Antibody Fv variants against a Pseudomonas glutamine amidotransferase domain protein

The surface covered by the binder consisted of helical stretches and a connecting loop on a glutamine amidotransferase type-2 domain-containing protein from Pseudomonas.

Target sequence: MCGITAYIANNPPGGDTMNHYQQLIADEILSVRGQKDYCLQVLSAGGLQSWESKEYSDLVEEYDQKLKGLNERLPAAG

Starting antibody Fv: VH: QVQLVQSGAEVKKPGASVKVSCKAFGYTNNGLFIHWVRQAPGQGLEWVGWILPDSGRTNYAQKFQGRVTMTRDTSISTAYMELSRLRSDDTAVYYCARDSQFGAGMAIWGQGTMVTVSS VL: DIQMTQSPSSVSASVGDRVTIACRASESVSNYVNWYQQRPGKAPQLLIYAASNLQSGVPSRFSGSGSGTDFTLTINSLQPEDFATYYCQQNHSPPLTFGGGTKLEIK

Predicted starting complex, target first:
């Protein structure tokens, strides 16, 4: 969240293209966070068998790696 | 309540591919797994694999690894199973089935799709 | 892969009889065994899940028991509509393997 805002403020692109691409990345981050949150809700509700729980836990890890990659595409807020 | 309707019977030659569809009607839950199970004539049930529609993640029985692909299109509540490099011993009725709830069994079954592989 | 060995492969019984079908897993599956009924020409129907839980709408003459490796399906007071093939299935870990089936014939 703050990385996107800080990048735009500190290094405004020479055109709308950079702002547009930064907004697409921010939108994807929000989408993946929503997907991760759903998986965590499923895991916390209980009733899953071990293989179901493993699949949802693996999804959470996959979304964490995707978020890490997306955040790395944004300039650091510093 | 929930109903699974599968595509019609297919006749294929060895070496070809087949893609079977499974459309859900009624209340759907993309967080529950869709399984594919086949049954050769006069034989028992054989689990092929599952797909989790929300993610597209799959798990295939080793016997089918490399020949089966399961996909879905959640916008039309449809799952697919594609089996390639068909052989005569792939002749079977192919069922899709969905779990009733987490921790339970396959309570909702499609009507089955007969796939016949003959030269 | 976990093998599910089902016995007997077939049984012939009269209306009103008590029938027991056994299923053995090659390794512990805790209580994660489901039972299905398949009538000729029809898709399977879930009877029992998690070893002993009766699926909604299934008659109470059906019951399941077991844990670990040994499981049973019992039909009390057999009815003519119970003519079918019965399958156990382990739901503990993929691949989610089925037993070989038990064909029940009514005399």
């Amino acid at each position: 969240m703050c990385g996107i805002t800080a990048y735009i403020a500190n290094n405004p692109p020479g055109g709308d293209t950079m702002n547009h691409y930064q907004q697409l990345i921010a939108d994807e981050i929000l989408s993946v966070r929503g997907q991760k949150d759903y998986c965590l809700q499923v895991l916390s509700a209980g009733g899953l068998q071990s293989w179901e729980s493993k699949e949802y836990s693996d999804l959470v890890e996959e979304y964490d790696q995707k978020l890490k990659g997306l955040n790395e595409r944004l300039p650091a807020a510093g | 309540q929930v109903q699974l309707v599968q595509s019609g019977a297919e006749v294929k030659k060895p070496g070809a591919s087949v893609k079977v569809s499974c459309k859900a009607f009624g209340y759907t839950n993309n967080g529950l797994f869709i399984h594919w199970v086949r049954q050769a004539p006069g034989q028992g049930l054989e689990w092929v694999g599952w797909i989790l529609p929300d993610s597209g993640r799959t798990n295939y029985a080793q016997k089918f690894q490399g020949r089966v692909t399961m996909t879905r299109d959640t916008s039309i509540s449809t799952a697919y199973m594609e089996l390639s490099r068909l052989r005569s011993d792939d002749t079977a009725v192919y069922y899709c089935a969905r779990d009733s709830q987490f921790g339970a069994g396959m309570a909702i079954w499609g009507q089955g799709t007969m796939v016949t592989v003959s030269s | 892969d976990i093998q599910m060995t089902q016995s007997p492969s077939s049984v012939s019984a009269s209306v009103g009889d008590r029938v027991t079908i056994a299923c053995r897993a090659s390794e512990s599956v805790s209580n994660y065994v489901n039972w299905y009924q398949q009538r000729p020409g029809k898709a399977p129907q879930l009877l029992i899940y998690a070893a002993s839980n009766l699926q909604s709408g299934v008659p109470s003459r059906f019951s399941g028991s077991g844990s670990g490796t040994d499981f049973t399906l019992t039909i009390n007071s057999l009815q003519p509509e119970d003519f079918a093939t019965y399958y156990c299935q382990q739901n503990h870990s993929p691949p989610l393997t089925f037993g070989g089936g038990t064909k029940l014939e009514i005399k």

All structures and changes in binding were computed, and none was measured at the bench. Binder residues are labelled heavy or light and numbered sequentially along each chain, not by an antibody scheme. Residues with neither label belong to the target.

The first variant changed light tyrosine 32 to phenylalanine in CDR-L1. The starting design could not be placed reliably on the target, so the tyrosine had no assignable contacts. Introducing the mutation gave a decline in predicted binding. The placement stayed uncertain, offering no explanation, and the starting design was kept.

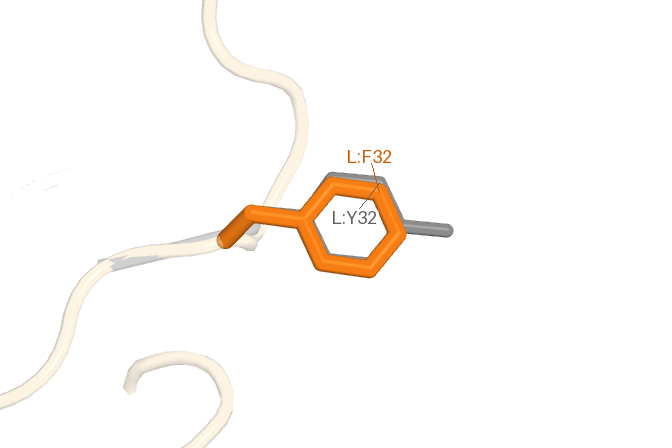
Light tyrosine 32 to phenylalanine, with the old binder laid onto the new pose, the old side chain gray, the new one orange, and no target residue (blue elsewhere) near enough to draw. Each close-up shows one of several predicted models, with close polar atoms joined by dashes; the text counts only contacts that most of the models share.

The next variant changed heavy leucine 52 to lysine in CDR-H2 and heavy glycine 103 to valine in CDR-H3, neither with known contacts. The pair was expected to lower affinity. Again there was no dependable complex to interpret, and both were dropped.

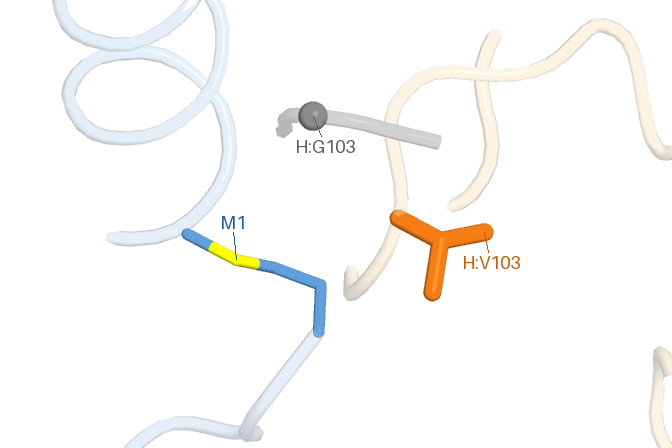
Heavy glycine 103 to valine with target Met1, the old binder laid onto the new pose.

Heavy phenylalanine 102 to proline, in CDR-H3, was then combined with light tyrosine 32 to phenylalanine, still with no contacts to go on. Scoring suggested better binding, and this became the best design so far. In a now credible complex, heavy Pro102 rested against Val42 and Tyr56, and light Phe32 against Leu48 and Gln49. Since the light mutation alone had done worse, the proline was the likelier contributor, perhaps by stiffening its loop against a hydrophobic patch.

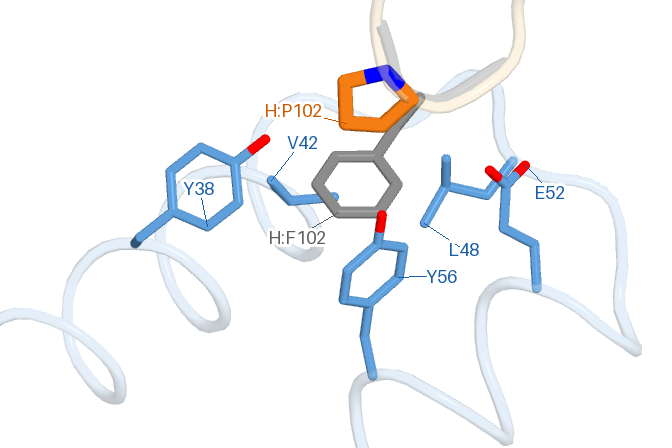
Heavy phenylalanine 102 to proline with target Tyr38, Val42 and Tyr56, the old binder laid onto the new pose.

Heavy asparagine 29 to serine shortened a CDR-H1 residue that hydrogen-bonded to Tyr38. The predicted consequence was weaker binding, and the asparagine stayed. The binder no longer had a trustworthy placement, possibly because serine could not reach the tyrosine.

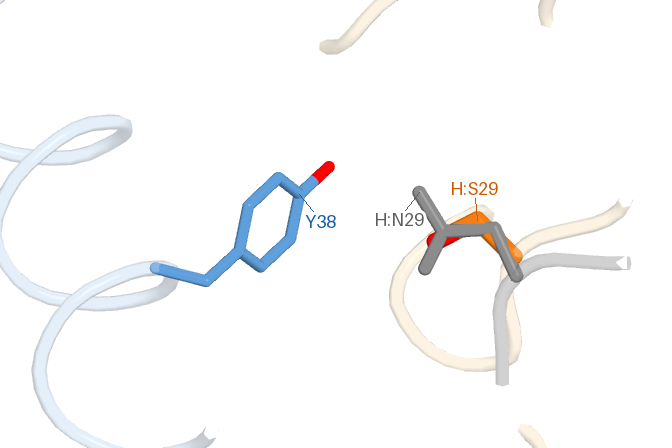
Heavy asparagine 29 to serine beside target Tyr38.

Heavy arginine 57 to asparagine replaced a CDR-H2 residue that formed salt bridges with Glu55 and Glu62. I read the prediction as a large loss for binding, and the arginine was retained. The complex became uncertain, suggesting that this acidic helix face needed a long, positively charged partner.

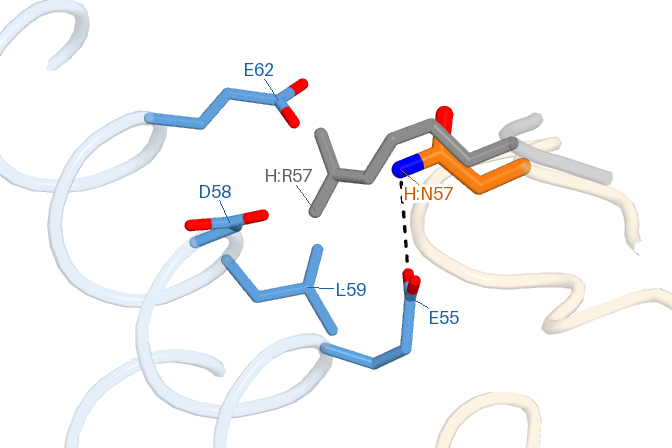
Heavy arginine 57 to asparagine with target Glu55, Asp58, Leu59 and Glu62.

Light asparagine 91 to threonine altered a CDR-L3 residue with backbone hydrogen bonds to Gln49 and Trp51. Introducing it brought a large improvement in predicted binding, and it was carried forward. Of those backbone bonds, only the one to Trp51 remained, so the contacts did not explain the gain. The branched threonine may have steadied the loop.

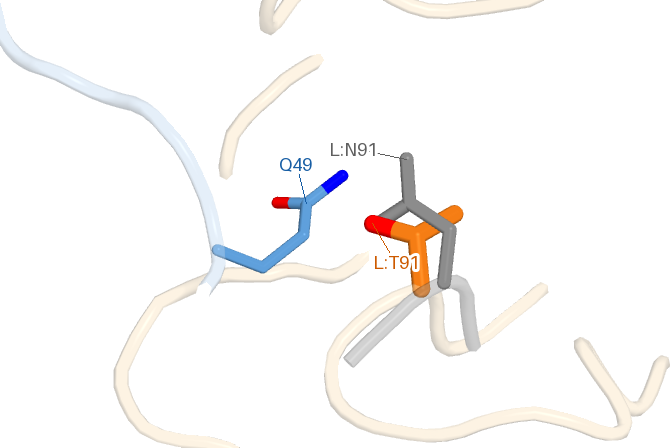
Light asparagine 91 to threonine beside target Gln49.

Heavy proline 102 to leucine came with heavy glycine 103 to histidine. The proline lay against Val42 and Tyr56, and the glycine made a backbone hydrogen bond to Glu52. Together the mutations were expected to lower affinity sharply, and neither was kept. No reliable binding arrangement remained. Added bulk or a changed loop shape could have been responsible, and the two positions could not be separated.

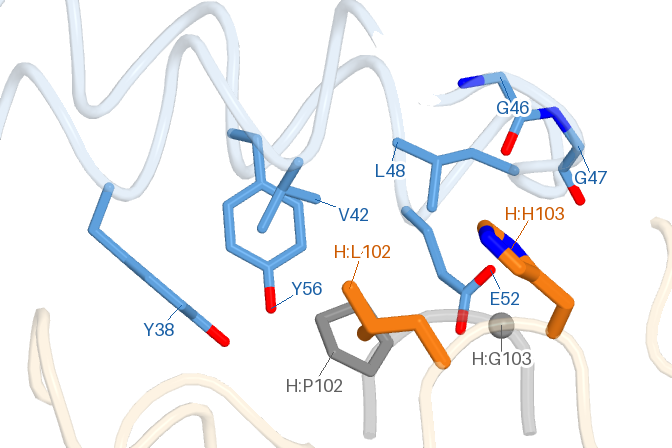
Heavy proline 102 to leucine and heavy glycine 103 to histidine with target Val42, Leu48, Glu52 and Tyr56.

Heavy glycine 31 to histidine, in CDR-H1, was paired with heavy aspartate 54 to alanine, in CDR-H2. The glycine had a backbone hydrogen bond to Tyr56, and the aspartate touched Leu59. Scoring pointed to better binding, and both entered the best design so far. Heavy His31 kept the backbone bond, packed against Gln35 and Tyr38, and hydrogen-bonded to Tyr63, while heavy Ala54 still met Leu59. The gain could have come from the histidine's wider reach, from removing a negative charge near an acidic helix, or from both.

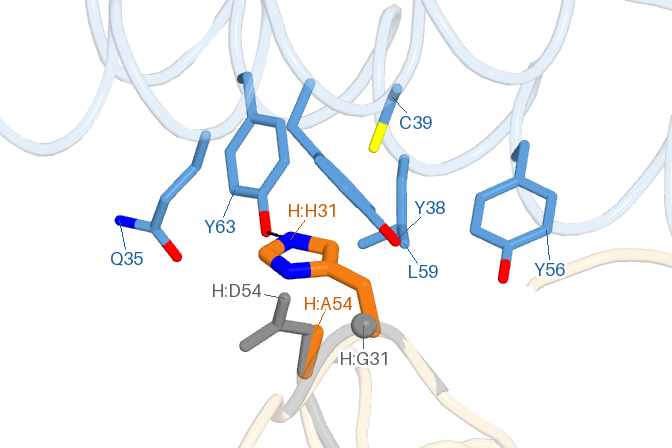
Heavy glycine 31 to histidine and heavy aspartate 54 to alanine with target Gln35, Tyr38, Tyr56, Leu59 and Tyr63.

Light phenylalanine 32 to tyrosine returned a hydroxyl to the ring lying on Leu48 and Gln49. Predicted binding held about level, so the phenylalanine stayed. Tyrosine kept the packing and added a hydrogen bond to the Leu48 backbone, which suggested that in this complex the ring mattered more than the hydroxyl.

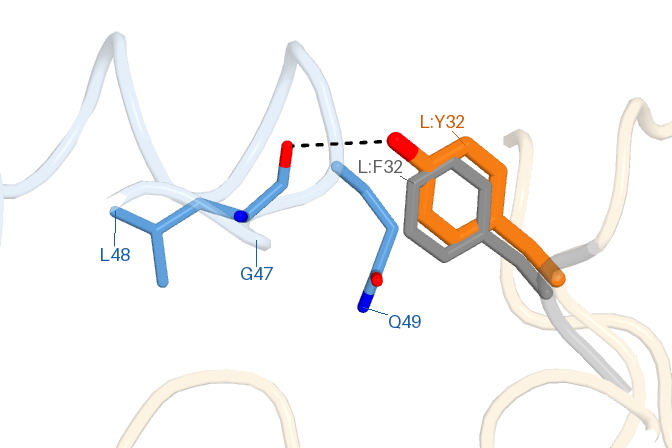
Light phenylalanine 32 to tyrosine with target Gly47, Leu48 and Gln49.

Heavy phenylalanine 33 to histidine, in CDR-H1, was tried with heavy tryptophan 50 to tyrosine, in CDR-H2. Both original rings contacted Trp51 and Glu55, and the phenylalanine also met Glu52 and Tyr56. I took the computed result as a loss for binding, and the pair was set aside. Both new residues hydrogen-bonded to Glu55, but heavy His33 missed Tyr56, heavy Leu52 left Leu59, and heavy Arg57 lost its salt bridge to Glu55. The new polar bonds seemed a poor trade for packing and charge pairing.

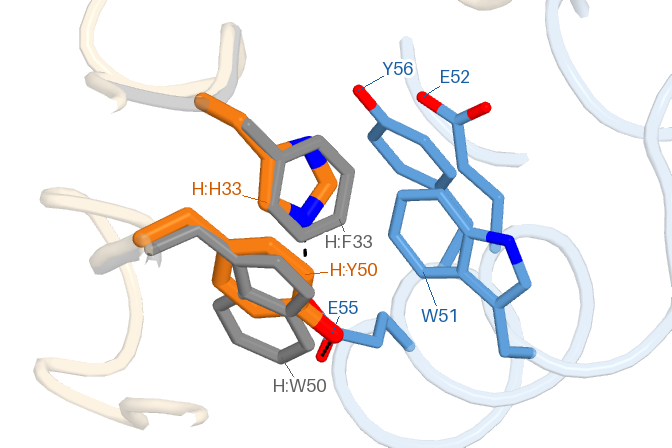
Heavy phenylalanine 33 to histidine and heavy tryptophan 50 to tyrosine with target Trp51, Glu52, Glu55 and Tyr56.

Heavy serine 55 to tryptophan enlarged a CDR-H2 residue that touched Leu59. With it came a decline in modelled binding, and the serine stayed. The tryptophan spread over Asp58, Leu59 and Glu62, but heavy Phe33 lost Glu52 and heavy Leu52 lost Leu59. The large ring probably displaced its neighbours.

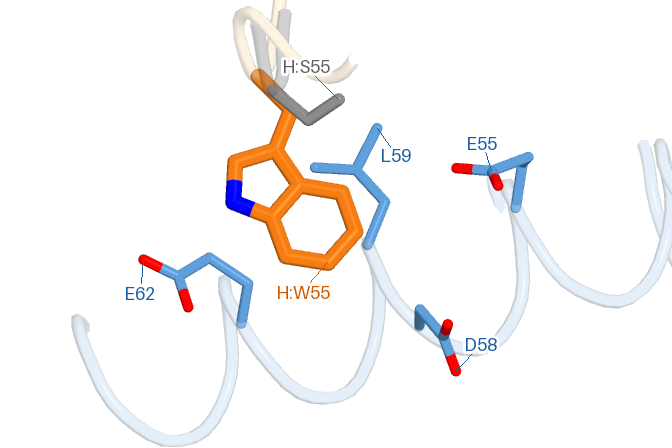
Heavy serine 55 to tryptophan with target Glu55, Asp58, Leu59 and Glu62.

Heavy leucine 32 to glutamine, in CDR-H1, accompanied heavy alanine 54 to tyrosine. The leucine only grazed Tyr38 and Tyr56, and the alanine sat on Leu59. This variant was expected to have much lower affinity and was not kept. The glutamine stayed peripheral, while heavy Tyr54 and heavy His31 both packed against Leu59 and Tyr63. Heavy Asn29 lost its bond to Tyr38, heavy Phe33 left Tyr56, and heavy Ser55 left Leu59. Crowding by the tyrosine or poorer loop support from the glutamine may have shifted the interface.

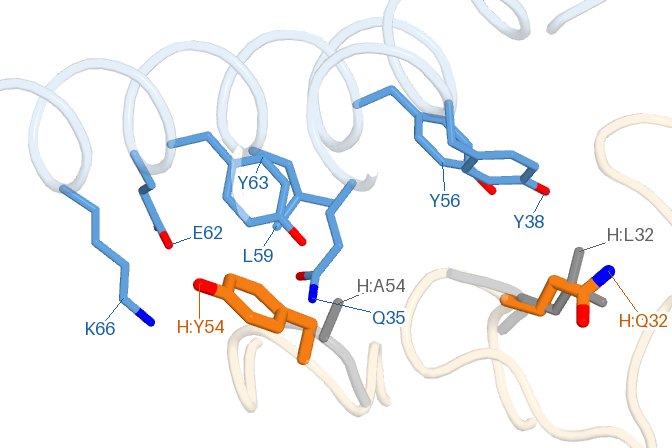
Heavy alanine 54 to tyrosine and heavy leucine 32 to glutamine with target Tyr38, Tyr56, Leu59 and Tyr63.

Heavy tryptophan 50 to lysine and heavy arginine 57 to tyrosine moved a positive charge within CDR-H2. The tryptophan had covered Trp51 and Glu55, while the arginine paired with Glu55 and Glu62 and bonded to the Glu55 backbone. Scoring suggested far poorer binding, and both were dropped. Heavy Lys50 touched Trp51 and formed a salt bridge with Glu55, but heavy Tyr57 merely brushed the glutamates. Heavy Phe33 also lost Glu52, and light Phe32 lost Leu48. The relocated charge apparently could not replace the original arrangement.

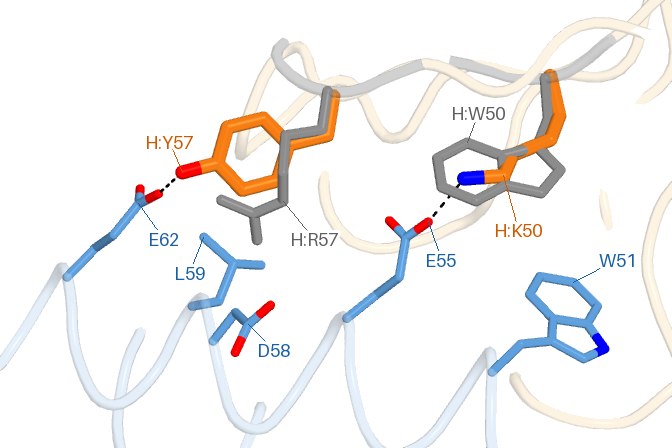
Heavy arginine 57 to tyrosine and heavy tryptophan 50 to lysine with target Trp51, Glu55 and Glu62.

Light histidine 92 to aspartate changed a CDR-L3 residue in faint contact with Gln49 and Trp51. The consequence for predicted binding was negligible, and the histidine stayed. Aspartate skimmed the same residues and Ser50, and heavy Arg57 gained packing against Glu55. The position was probably too peripheral for its charge to matter.

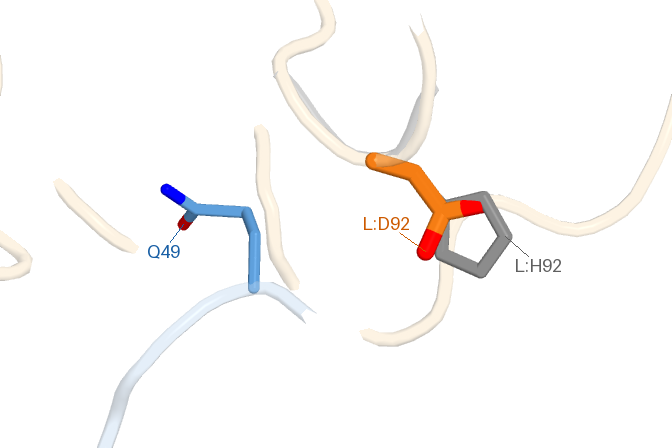
Light histidine 92 to aspartate beside target Gln49.

Heavy tryptophan 50 to tyrosine returned, now with light leucine 96 to tryptophan in CDR-L3. Both old residues lay against Trp51, and the heavy one also against Glu55. As I saw it, this was a predicted loss for binding, and neither was carried forward. The replacements kept those contacts and the tyrosine hydrogen-bonded to Glu55, yet light Pro94 lost Trp51, light Phe32 lost Leu48, and heavy Phe33 lost Glu52. Redistributing bulk around Trp51 likely loosened the surrounding fit.

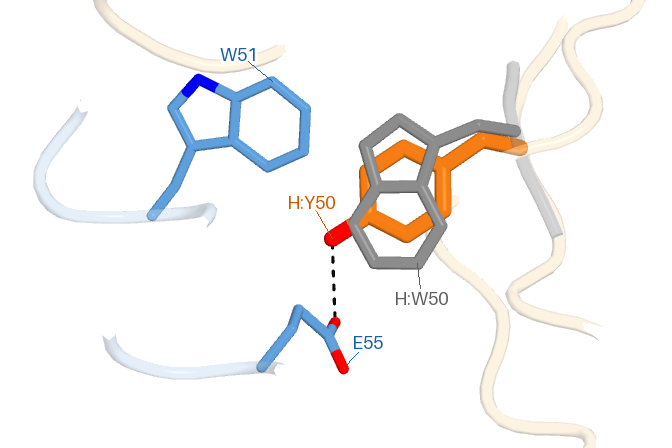
Heavy tryptophan 50 to tyrosine with target Trp51 and Glu55.

Heavy histidine 31 to valine was combined with heavy proline 102 to arginine. The histidine had engaged Gln35, Tyr38, Tyr56 and Tyr63, and the proline Val42 and Tyr56. Introducing the pair reduced predicted binding, leaving the best design so far unchanged. Valine added contacts with Cys39 and Leu59 but could not hydrogen-bond to Tyr63, and arginine only just reached Tyr38. Despite some new packing elsewhere, heavy Ser55 left Leu59, and the bonds from heavy Asn29 to Tyr38 and heavy Gly103 to Glu52 disappeared. Broader contact apparently did not repay the loss of hydrogen bonds and the proline's fit.

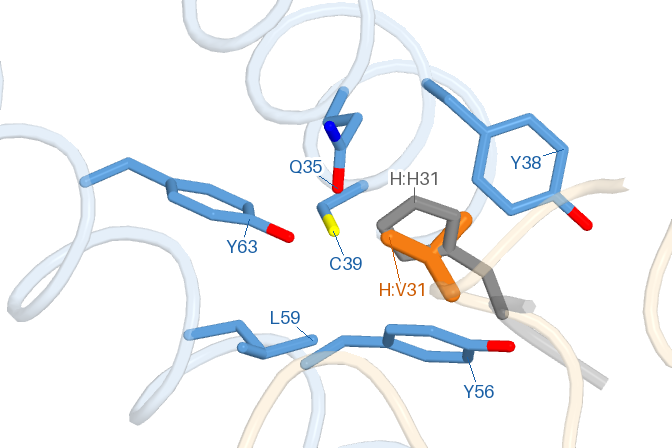
Heavy histidine 31 to valine with target Gln35, Tyr38, Cys39, Tyr56, Leu59 and Tyr63.

Heavy arginine 57 to lysine came with light histidine 92 to aspartate. The arginine bridged Glu55 and Glu62, while the histidine lightly touched Gln49 and Trp51. The mutations were expected to leave affinity about intact, and were not adopted. Lysine formed salt bridges with Glu55 and Asp58, though it approached the like charge of Lys54, and the aspartate stayed marginal. Positive charge at heavy position 57 thus seemed more important than arginine itself.

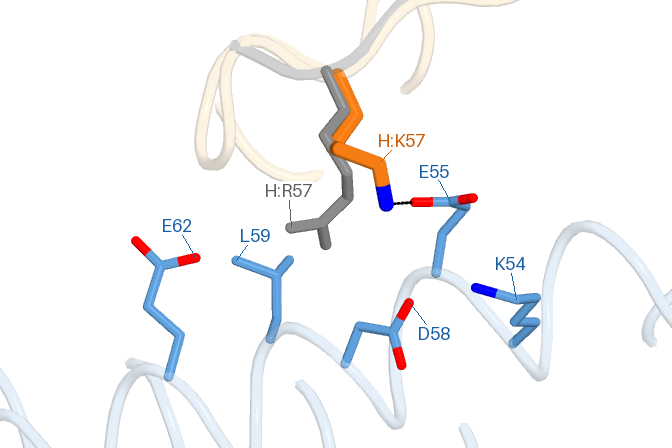
Heavy arginine 57 to lysine with target Lys54, Glu55, Asp58 and Glu62.

Heavy leucine 52 to tyrosine was paired with heavy glycine 103 to glutamate. The leucine rested on Leu59, and the glycine had its backbone bond to Glu52. Scoring indicated much poorer binding, and both were dropped. Those contacts survived, the tyrosine reached Tyr56, the glutamate met Leu48, and further contacts appeared nearby. However, heavy Asn29 and heavy His31 lost their hydrogen bonds to Tyr38 and Tyr63, and heavy Phe33 left Glu52. Extra bulk may have dislodged CDR-H1, and a new acid near Glu52 may have added repulsion.

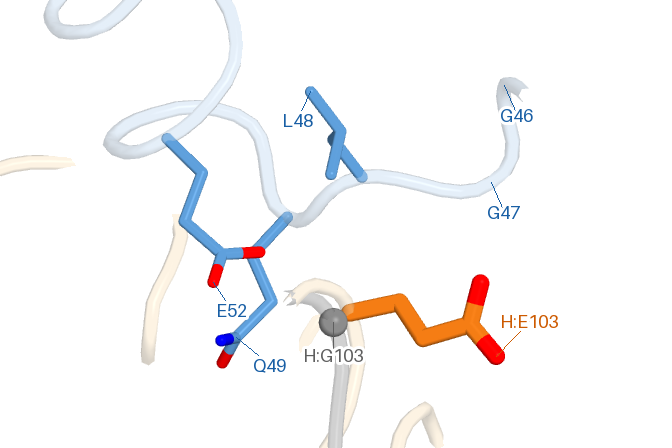
Heavy glycine 103 to glutamate with target Gly47, Leu48, Gln49 and Glu52.

The best design overall carried heavy His31, heavy Ala54, heavy Pro102, light Phe32 and light Thr91. It had a confidently modelled interface and was predicted to bind far better than the start.

Final sequence: VH: QVQLVQSGAEVKKPGASVKVSCKAFGYTNNHLFIHWVRQAPGQGLEWVGWILPASGRTNYAQKFQGRVTMTRDTSISTAYMELSRLRSDDTAVYYCARDSQPGAGMAIWGQGTMVTVSS VL: DIQMTQSPSSVSASVGDRVTIACRASESVSNFVNWYQQRPGKAPQLLIYAASNLQSGVPSRFSGSGSGTDFTLTINSLQPEDFATYYCQQTHSPPLTFGGGTKLEIK

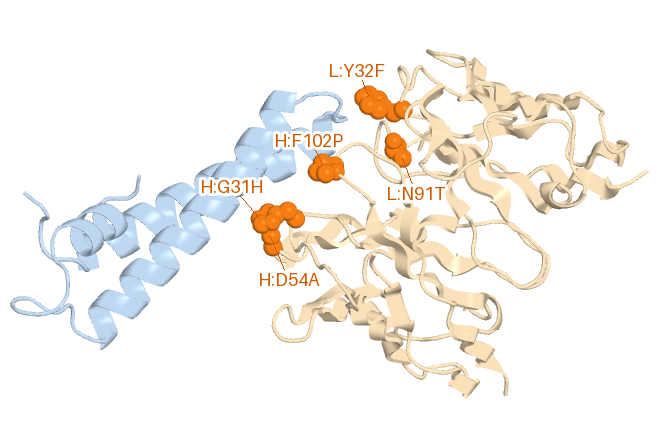
The whole final complex, with the target pale blue, the binder pale orange and side chains that differ from the start as orange spheres.

The predictions favored a binder that met this target's exposed hydrophobic residues with close packing and its acidic helix with positive charge. Heavy position 57 suited arginine or lysine near Glu55. Trp51 was best surrounded by the aromatic heavy Phe33 and heavy Trp50 and the smaller light Pro94 and light Leu96. Threonine was strongly preferred to asparagine at light position 91, where it bonded to both Gln49 and Trp51 in the final model. Heavy Pro102 and heavy Gly103 gave a compact loop against Val42, Tyr56 and Glu52, while heavy Asn29 and heavy His31 supplied hydrogen bonds to Tyr38 and Tyr63. Around Leu59, modest side chains were favored at heavy positions 52, 54 and 55. Once the complex was established, light position 32 accepted phenylalanine or tyrosine, and light position 92 histidine or aspartate.

The predictions argued against removing the charge at heavy position 57, shortening heavy Asn29, crowding Leu59 with large rings, rearranging the residues around Trp51, or enlarging heavy positions 102 and 103, although several of these warnings rested on paired mutations. New contacts were generally not favored when they cost established ones elsewhere.